# Nanobody variants against a Bradyrhizobium DUF4304 domain-containing protein

Target, a DUF4304 domain-containing protein from Bradyrhizobium: MMTGQEFRKGLFEALQQHGFARRGSLMRLPGDAAITLVGVQKGFGEQWFVNVGFWLKQLDRAEPDRIEQSHLYFRLERLFPKYREFILEAGDLAAEAQLSAYQNFLRVLVDEIADGLKQLGTAEGLADAYHAGRLTAGLVTKAATELLARTT

Starting nanobody, numbered sequentially along its chain: EVQLVESGGGLVQPGGSLRLSCAASRFTFSKYDMYWVRQAPGKGLEWVSEIEPNGGYTKYPDSVKGRFTISRDNAKNTLYLQMNSLRPEDTAVYYCAAEGIFYEGGILVFESYRGQGTLVTVSS

Here is the predicted structure of the unmutated complex.
Amino acid sequence: MMTGQEFRKGLFEALQQHGFARRGSLMRLPGDAAITLVGVQKGFGEQWFVNVGFWLKQLDRAEPDRIEQSHLYFRLERLFPKYREFILEAGDLAAEAQLSAYQNFLRVLVDEIADGLKQLGTAEGLADAYHAGRLTAGLVTKAATELLARTT
Amino acid sequence: EVQLVESGGGLVQPGGSLRLSCAASRFTFSKYDMYWVRQAPGKGLEWVSEIEPNGGYTKYPDSVKGRFTISRDNAKNTLYLQMNSLRPEDTAVYYCAAEGIFYEGGILVFESYRGQGTLVTVSS
């Protein structure tokens, strides 16, 4: 049975292959509009979630050390609903099929999700997501909503 | 302060059914992920069900899948667990739980709450 530490380690190693760099308990990827932050969170029981934050460069000068400082926040499976069941089952460490789900999740992460996260850190990608209503799947600060409304 | 008050527990025979309720107050219920968790005598806390704020996604472990149904009524600030085909191993204290994530002063805040529980006993 996979531990939460092993879950995070494999996730972070896969993200590192896509240009993310580890900073404490987070992986980060600077883009032209935002810094993308990825971390993990333990839920109830043995369920683990992947957290995604975007820190908008136009709103703040002090680069983030914690996901709480981001201006946009999502659970990964809500940002990529096509893969929701893969992501959630991969994080259910008590499930018998968890290891195979985790391997499938890492493959989809490397093949598709990581590039999607990179795109969301760009001005174009963020604007596209805002206009498509995709950002409603998570939380957005008032300041970030106002910025996106006037610049996109 | 946040309140989560469970009810509907009791003694039921194997194969029976119970419906648990959780009355929520003093927070914006419709914005929280809601859970049922349970603790059997001498055991750790076990996740039993999850439901998203809008009710669009539910999740169950294999031990209860097909027998238990979580639902929520955001207009009534109430969470439910319909338990069918109950087994002696379902005997536990059942807790309503909530996870909230929101911005406060521009900073993301994570909150987690659990009620006092309601006892379910499945026995002949």

All structures and binding outcomes here are computational predictions, and none has been measured.

## Round 1: Tyr103→Arg

With Tyr103→Arg, the binder is predicted to hold the target far less firmly than the template, meaning the best design so far (here, the starting nanobody). Tyr103, in CDR3, hydrogen-bonds to the backbone of target Ser70, His71 and Leu72 and rests against His71, Leu139, Val140 and Thr141. The arginine variant has no reliable bound pose, which suggests that a flexible, charged chain suits this partly nonpolar site poorly.

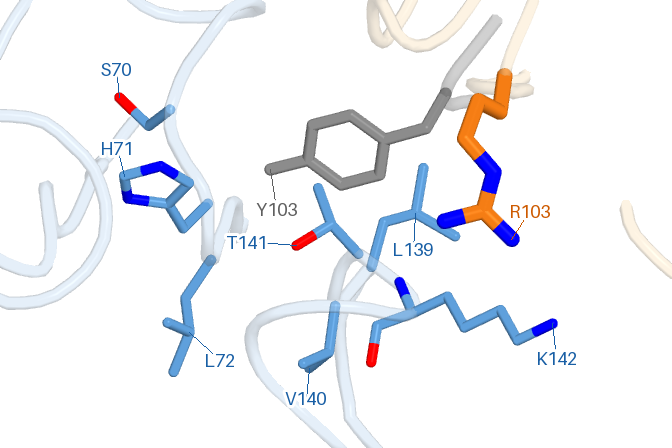
Tyr103→Arg, with the old side chain in gray, the new one in orange, and target residues including His71, Leu139 and Thr141 in blue. In every panel, a dashed line is a polar contact in that particular model; the text follows the consensus of the predictions, so the two can differ.

## Round 2: Ser112→Tyr

Ser112→Tyr, within the binder's CDR3, strongly disfavors predicted binding. The serine only grazes target Phe44, and with tyrosine the binder cannot be placed with confidence. Binder Tyr35, Val37 and Ala97 already surround Phe44, so there may be no room for another ring.

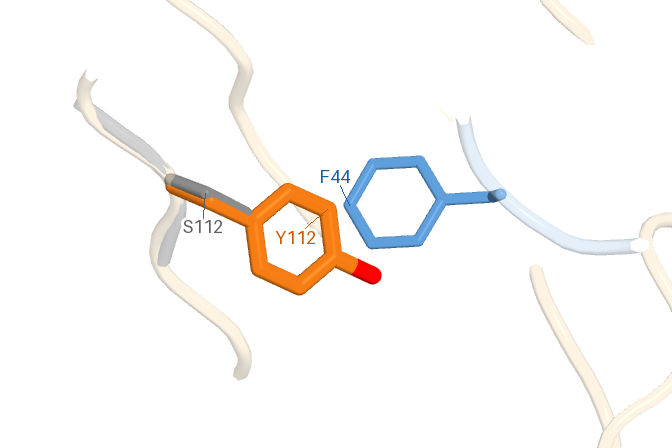
Ser112→Tyr, laid onto the template's pose beside target Phe44.

## Round 3: Tyr103→Trp

For Tyr103→Trp, the computed consequence is much worse binding. No dependable pose replaces the one in which tyrosine bridges target Ser70–Leu72 and Leu139–Thr141. Tryptophan is aromatic too, but it is larger and has no hydroxyl, so it probably cannot reproduce the same packing and hydrogen bonds.

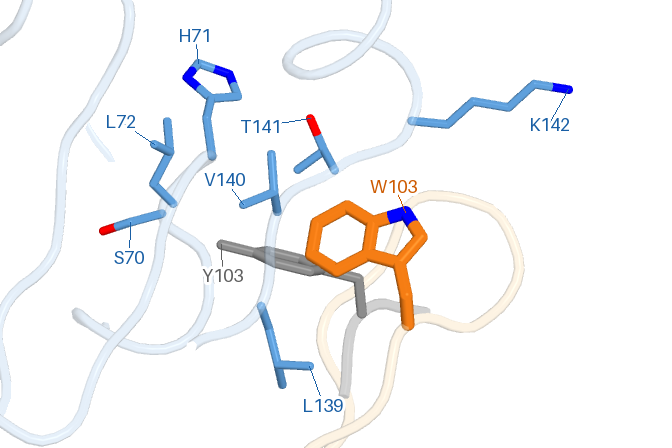
Tyr103→Trp among target Ser70–Leu72 and Leu139–Lys142.

## Round 4: Gly100→Ile and Tyr103→Trp

In models of the complex, the variant with Gly100→Ile and Tyr103→Trp binds far less favorably than the template. Gly100, in CDR3, has no consistent target contact, whereas Tyr103 both packs and hydrogen-bonds. The double variant finds no settled pose. Since tryptophan alone already has that effect, the isoleucine cannot be judged separately.

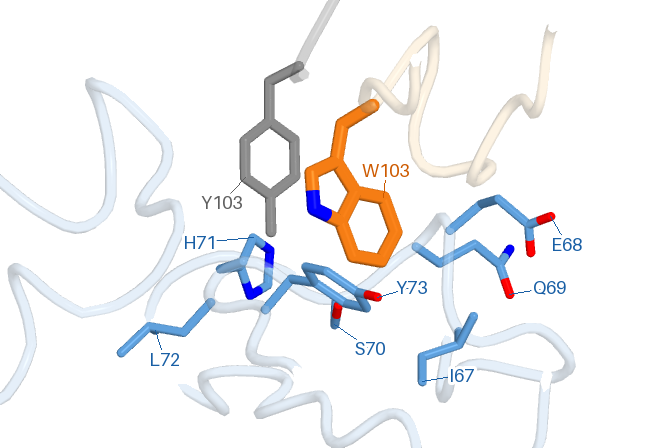
Tyr103→Trp in the double variant, laid onto the template's pose near target Ile67–Tyr73.

## Round 5: Phe110→Tyr

Relative to the template, Phe110→Tyr greatly weakens the predicted association. This CDR3 ring lies against target Gln41, Glu68 and Tyr73, and adding a hydroxyl leaves the binder's placement uncertain. The extra oxygen may crowd its neighbors or become buried without a good hydrogen-bond partner.

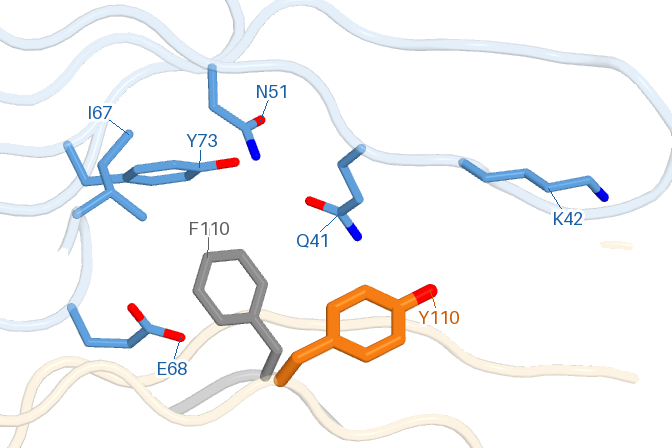
Phe110→Tyr, overlaid on the template's pose near target Gln41, Glu68 and Tyr73.

## Round 6: Tyr103→Met

With Tyr103→Met, the binder is expected to hold the target much less firmly. Tyrosine's contacts around target His71 and Leu139 give way to a poorly defined complex. Methionine offers nonpolar surface but neither a flat ring nor a hydrogen-bond donor, so hydrophobicity alone seems insufficient here.

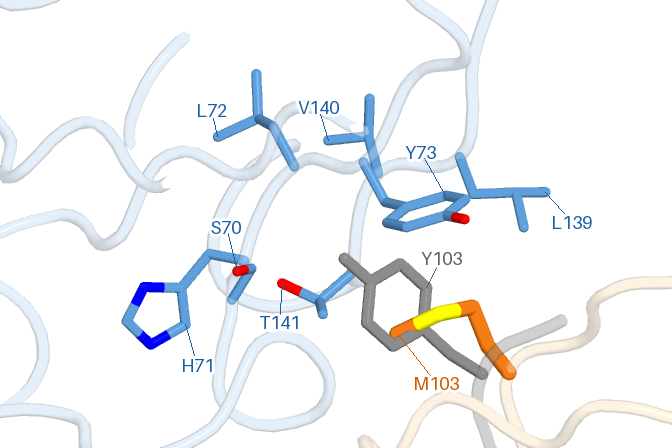
Tyr103→Met among target Ser70–Tyr73 and Leu139–Thr141.

## Round 7: Gly106→Tyr

Gly106→Tyr, in the binder's CDR3 loop, heavily disfavors modelled binding. The glycine just brushes target Glu68 and Thr141, and the tyrosine variant has no trustworthy pose. Such light contacts do not explain the loss. The loop may need a backbone shape that glycine adopts more easily than other residues.

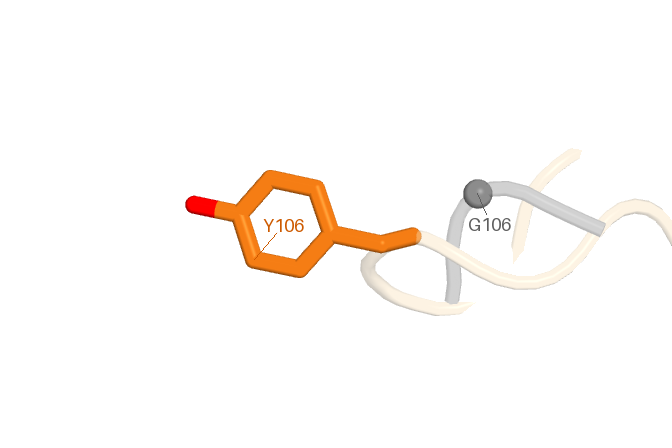
Gly106→Tyr, with no target residue close enough to be drawn.

## Round 8: Ile101→Val

For Ile101→Val, the prediction is that binding improves. Both side chains sit in CDR3 against target Tyr73 and Leu139, so the contacts do not account for the gain. Valine keeps the branched, nonpolar character with one less carbon and may fit more comfortably. The Val101 variant becomes the template.

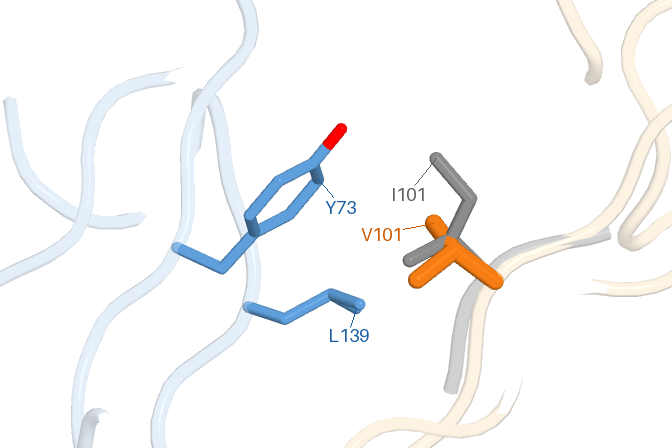
Ile101→Val beside target Tyr73 and Leu139.

## Round 9: Tyr57→Trp

In the computed complex, the Tyr57→Trp variant binds far less favorably than the template. In this template, Tyr57 of CDR2 lies along target Arg84, Glu85 and Leu88 and hydrogen-bonds to Glu85. Tryptophan yields no reliable pose, perhaps because its double ring is too bulky to lie against this helix.

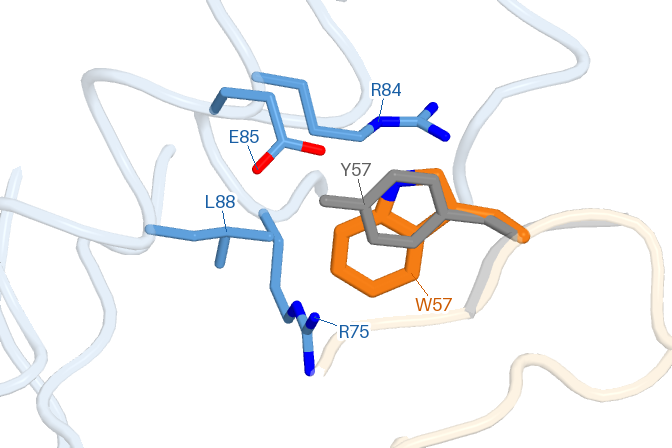
Tyr57→Trp, laid onto the template's pose near target Arg75, Arg84, Glu85 and Leu88.

## Round 10: Leu108→Asp

Relative to the template, Leu108→Asp sharply weakens the modelled association. Leu108, in CDR3, presses against target Glu68 and Tyr73, and its backbone hydrogen-bonds to that of Glu68. The variant cannot be positioned with confidence. Aspartate removes nonpolar surface and would put a negative charge beside the glutamate, and either could be costly.

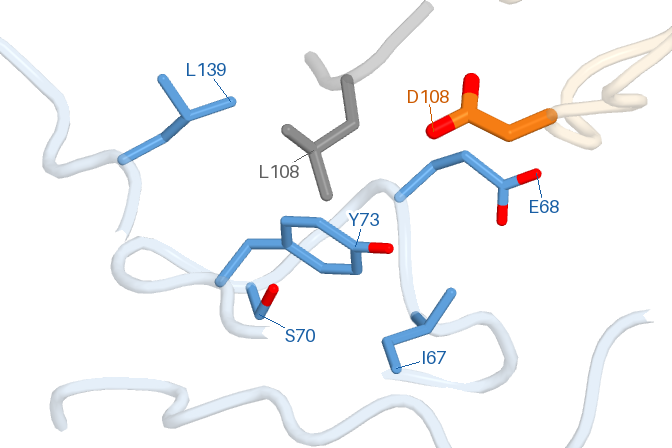
Leu108→Asp, overlaid on the template's pose near target Glu68, Tyr73 and Leu139.

## Round 11: Tyr103→Val

With Tyr103→Val, the binder is predicted to hold the target less firmly. Valine still touches target Leu139 and Thr141 but loses the hydrogen bonds to the Ser70–Leu72 backbone and the packing against Ser70, His71 and Val140. Nearby, binder Leu108 gains contact with target Leu139, while binder Ile107 and Phe110 part from target Glu68 and Gln41, respectively. The packing that remains may explain why the loss is milder than with arginine, tryptophan or methionine.

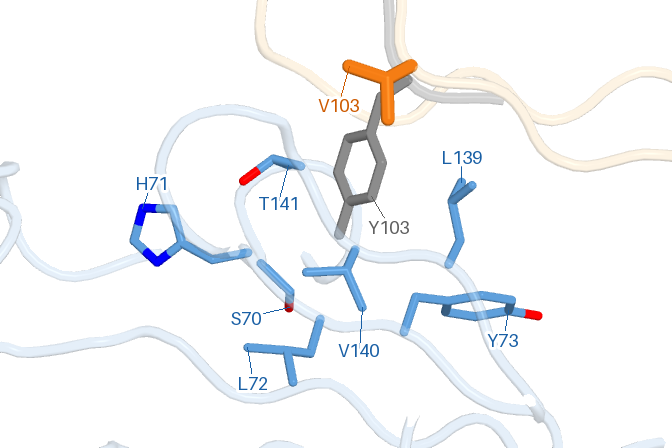
Tyr103→Val among target Ser70–Tyr73 and Leu139–Thr141.

## Round 12: Glu99→Lys

Glu99→Lys, within the binder's CDR3, strongly disfavors computed binding. Glu99 leans on target Phe44, and the lysine variant has no well-defined pose. No salt bridge to the target is lost, so the cause is unclear. Reversing the charge might disturb the base of the loop.

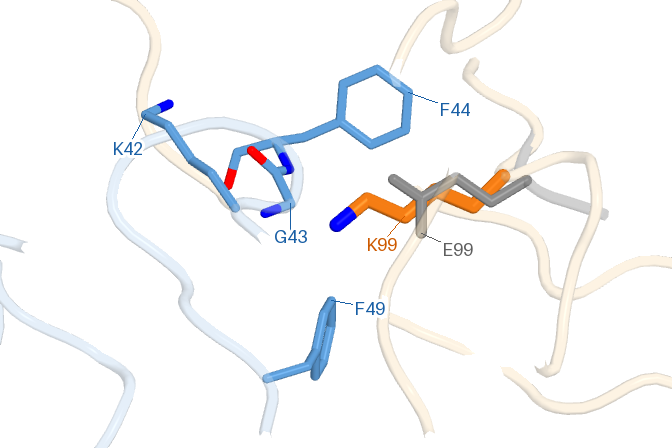
Glu99→Lys, laid onto the template's pose near target Lys42, Gly43, Phe44 and Phe49.

## Round 13: Leu108→Phe

For Leu108→Phe, the expected result is much worse binding. Leucine fits against target Glu68 and Tyr73, whereas phenylalanine leaves the binder without a dependable placement. Since both a charged and an aromatic replacement fare badly, the site probably selects for leucine's shape as well as its nonpolar character.

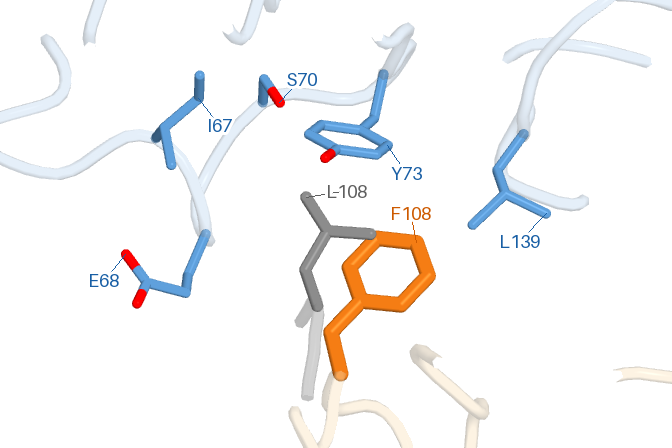
Leu108→Phe, overlaid on the template's pose near target Glu68, Tyr73 and Leu139.

## Round 14: Tyr103→Arg with Val101 in place

In models of the complex, the Tyr103→Arg variant binds far less favorably than the Val101 template. Tyrosine's hydrogen bonds to the target's Ser70–Leu72 backbone and its packing against Leu139–Thr141 again give way to an uncertain pose. Shortening binder residue 101 apparently makes arginine no more welcome than in round 1.

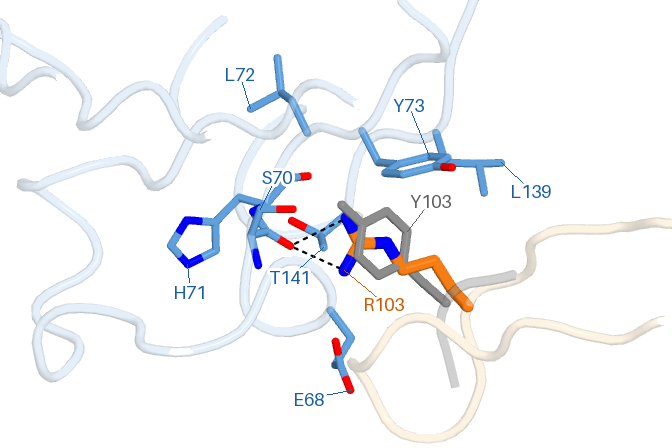
Tyr103→Arg near target Glu68, Ser70–Tyr73, Leu139 and Thr141.

## Round 15: Ile107→Leu

Relative to the template, Ile107→Leu strengthens the predicted association. In the template, this CDR3 isoleucine touches target Glu68, while leucine rests on Gln69. The two side chains are the same size, so moving the branch away from the backbone may ease the loop's shape or its fit to the surface. Leu107 joins Val101 in the template.

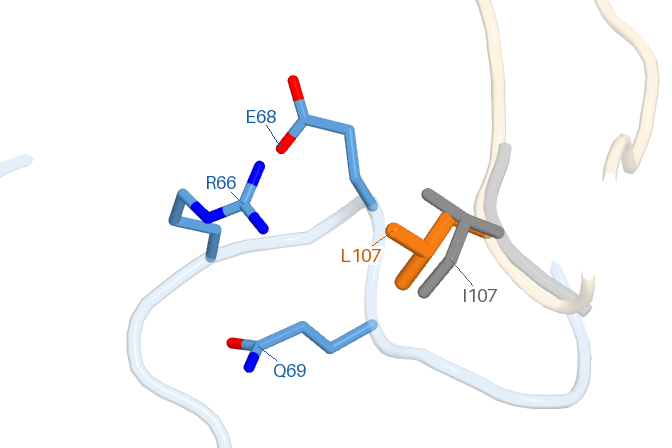
Ile107→Leu beside target Arg66, Glu68 and Gln69.

## Round 16: Glu50→Gln and Tyr57→Phe

With Glu50→Gln and Tyr57→Phe, both in CDR2, the binder is predicted to hold the target more firmly. Glu50 forms a salt bridge with target Arg75, whereas neutral Gln50 only skims Arg75 and Phe49. Binder Tyr57 contacts target Arg84 and Leu88 in this template, and Phe57 keeps both and adds Glu85.

The salt bridge and the tyrosine hydroxyl thus seem dispensable in this combination, but neither swap is tested alone, so neither can take the credit. Both enter the template.

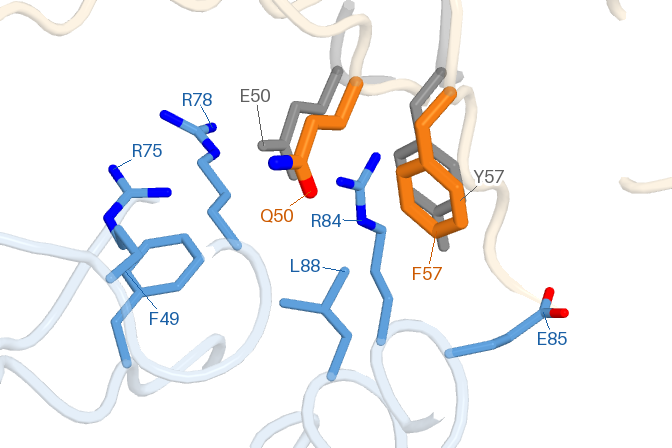
Glu50→Gln and Tyr57→Phe with target Phe49, Arg75, Arg78, Arg84, Glu85 and Leu88.

## Round 17: Phe57→Met

Phe57→Met, within the binder's CDR2, favors predicted binding. Phenylalanine touches target Arg84, Glu85 and Leu88, but methionine keeps only Leu88, and the pose shifts. Binder Lys31 gains hydrogen bonds to the backbone of target Thr136 and Gly138, and binder Trp47 meets target Phe44. Binder Glu52, Lys59 and Ala97 lose their packing against target Arg78, Leu88 and Phe44, respectively.

A slimmer, flexible side chain may let the whole nanobody settle differently, which would also fit the poor result with tryptophan. Met57 is carried forward.

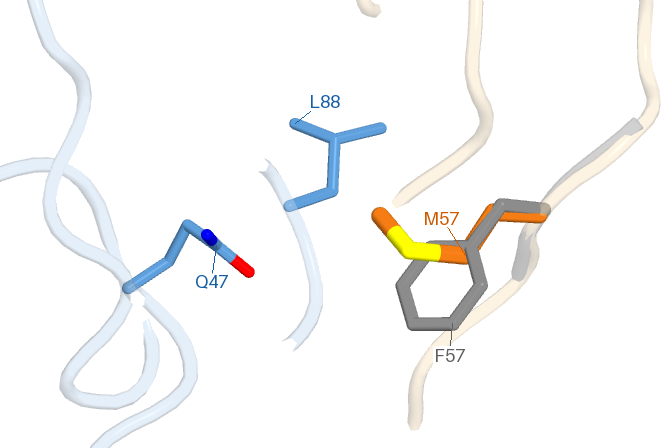
Phe57→Met near target Gln47 and Leu88, with the old binder laid onto the new pose.

## The combined swaps: Glu50→Gln, Tyr57→Met, Ile101→Val and Ile107→Leu

The round 17 variant ranks best overall. Its predicted binding is far better than that of the starting nanobody, and its interface is modelled with confidence.

Final sequence: EVQLVESGGGLVQPGGSLRLSCAASRFTFSKYDMYWVRQAPGKGLEWVSQIEPNGGMTKYPDSVKGRFTISRDNAKNTLYLQMNSLRPEDTAVYYCAAEGVFYEGGLLVFESYRGQGTLVTVSS

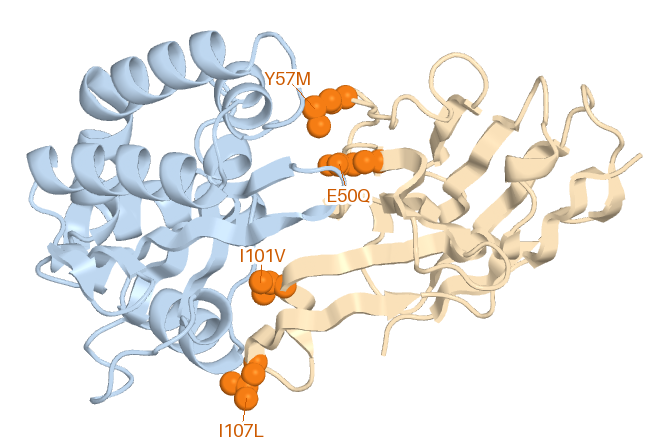
The whole final complex, with the target pale blue, the binder pale orange, and binder Gln50, Met57, Val101 and Leu107 as orange spheres.

## What this target wants from a binder

The predictions favor a largely aromatic and nonpolar cradle for target Phe44, formed in the final design by binder Tyr35, Val37, Trp47 and Glu99. Complementary charges also line the interface: binder Asp33 pairs with target Arg75 and Arg78, binder Glu52 with target Arg84, and binder Lys59 with target Asp92. Binder Lys31 adds hydrogen bonds to the target backbone. Of these positions only 99 is varied, so the case for the others rests on modelled contacts.

In CDR3, the predictions favor closely fitted side chains around target Glu68, Tyr73 and Leu139–Thr141: valine at 101, tyrosine at 103, glycine at 106, leucine at 107 and 108, and phenylalanine at 110. Tyr103 outranks every replacement tried, although in the final pose it lies against target Val140 and Thr141 without its earlier hydrogen bonds. All these comparisons precede the shift in pose. In CDR2, the favored design has flexible, nonpolar Met57 against target Leu88 and carries neutral Gln50.

The predictions disfavor added bulk at binder positions 57, 106, 108 and 112, a hydroxyl on the ring at 110, a positive charge at 99 or 103, and a negative charge at 108.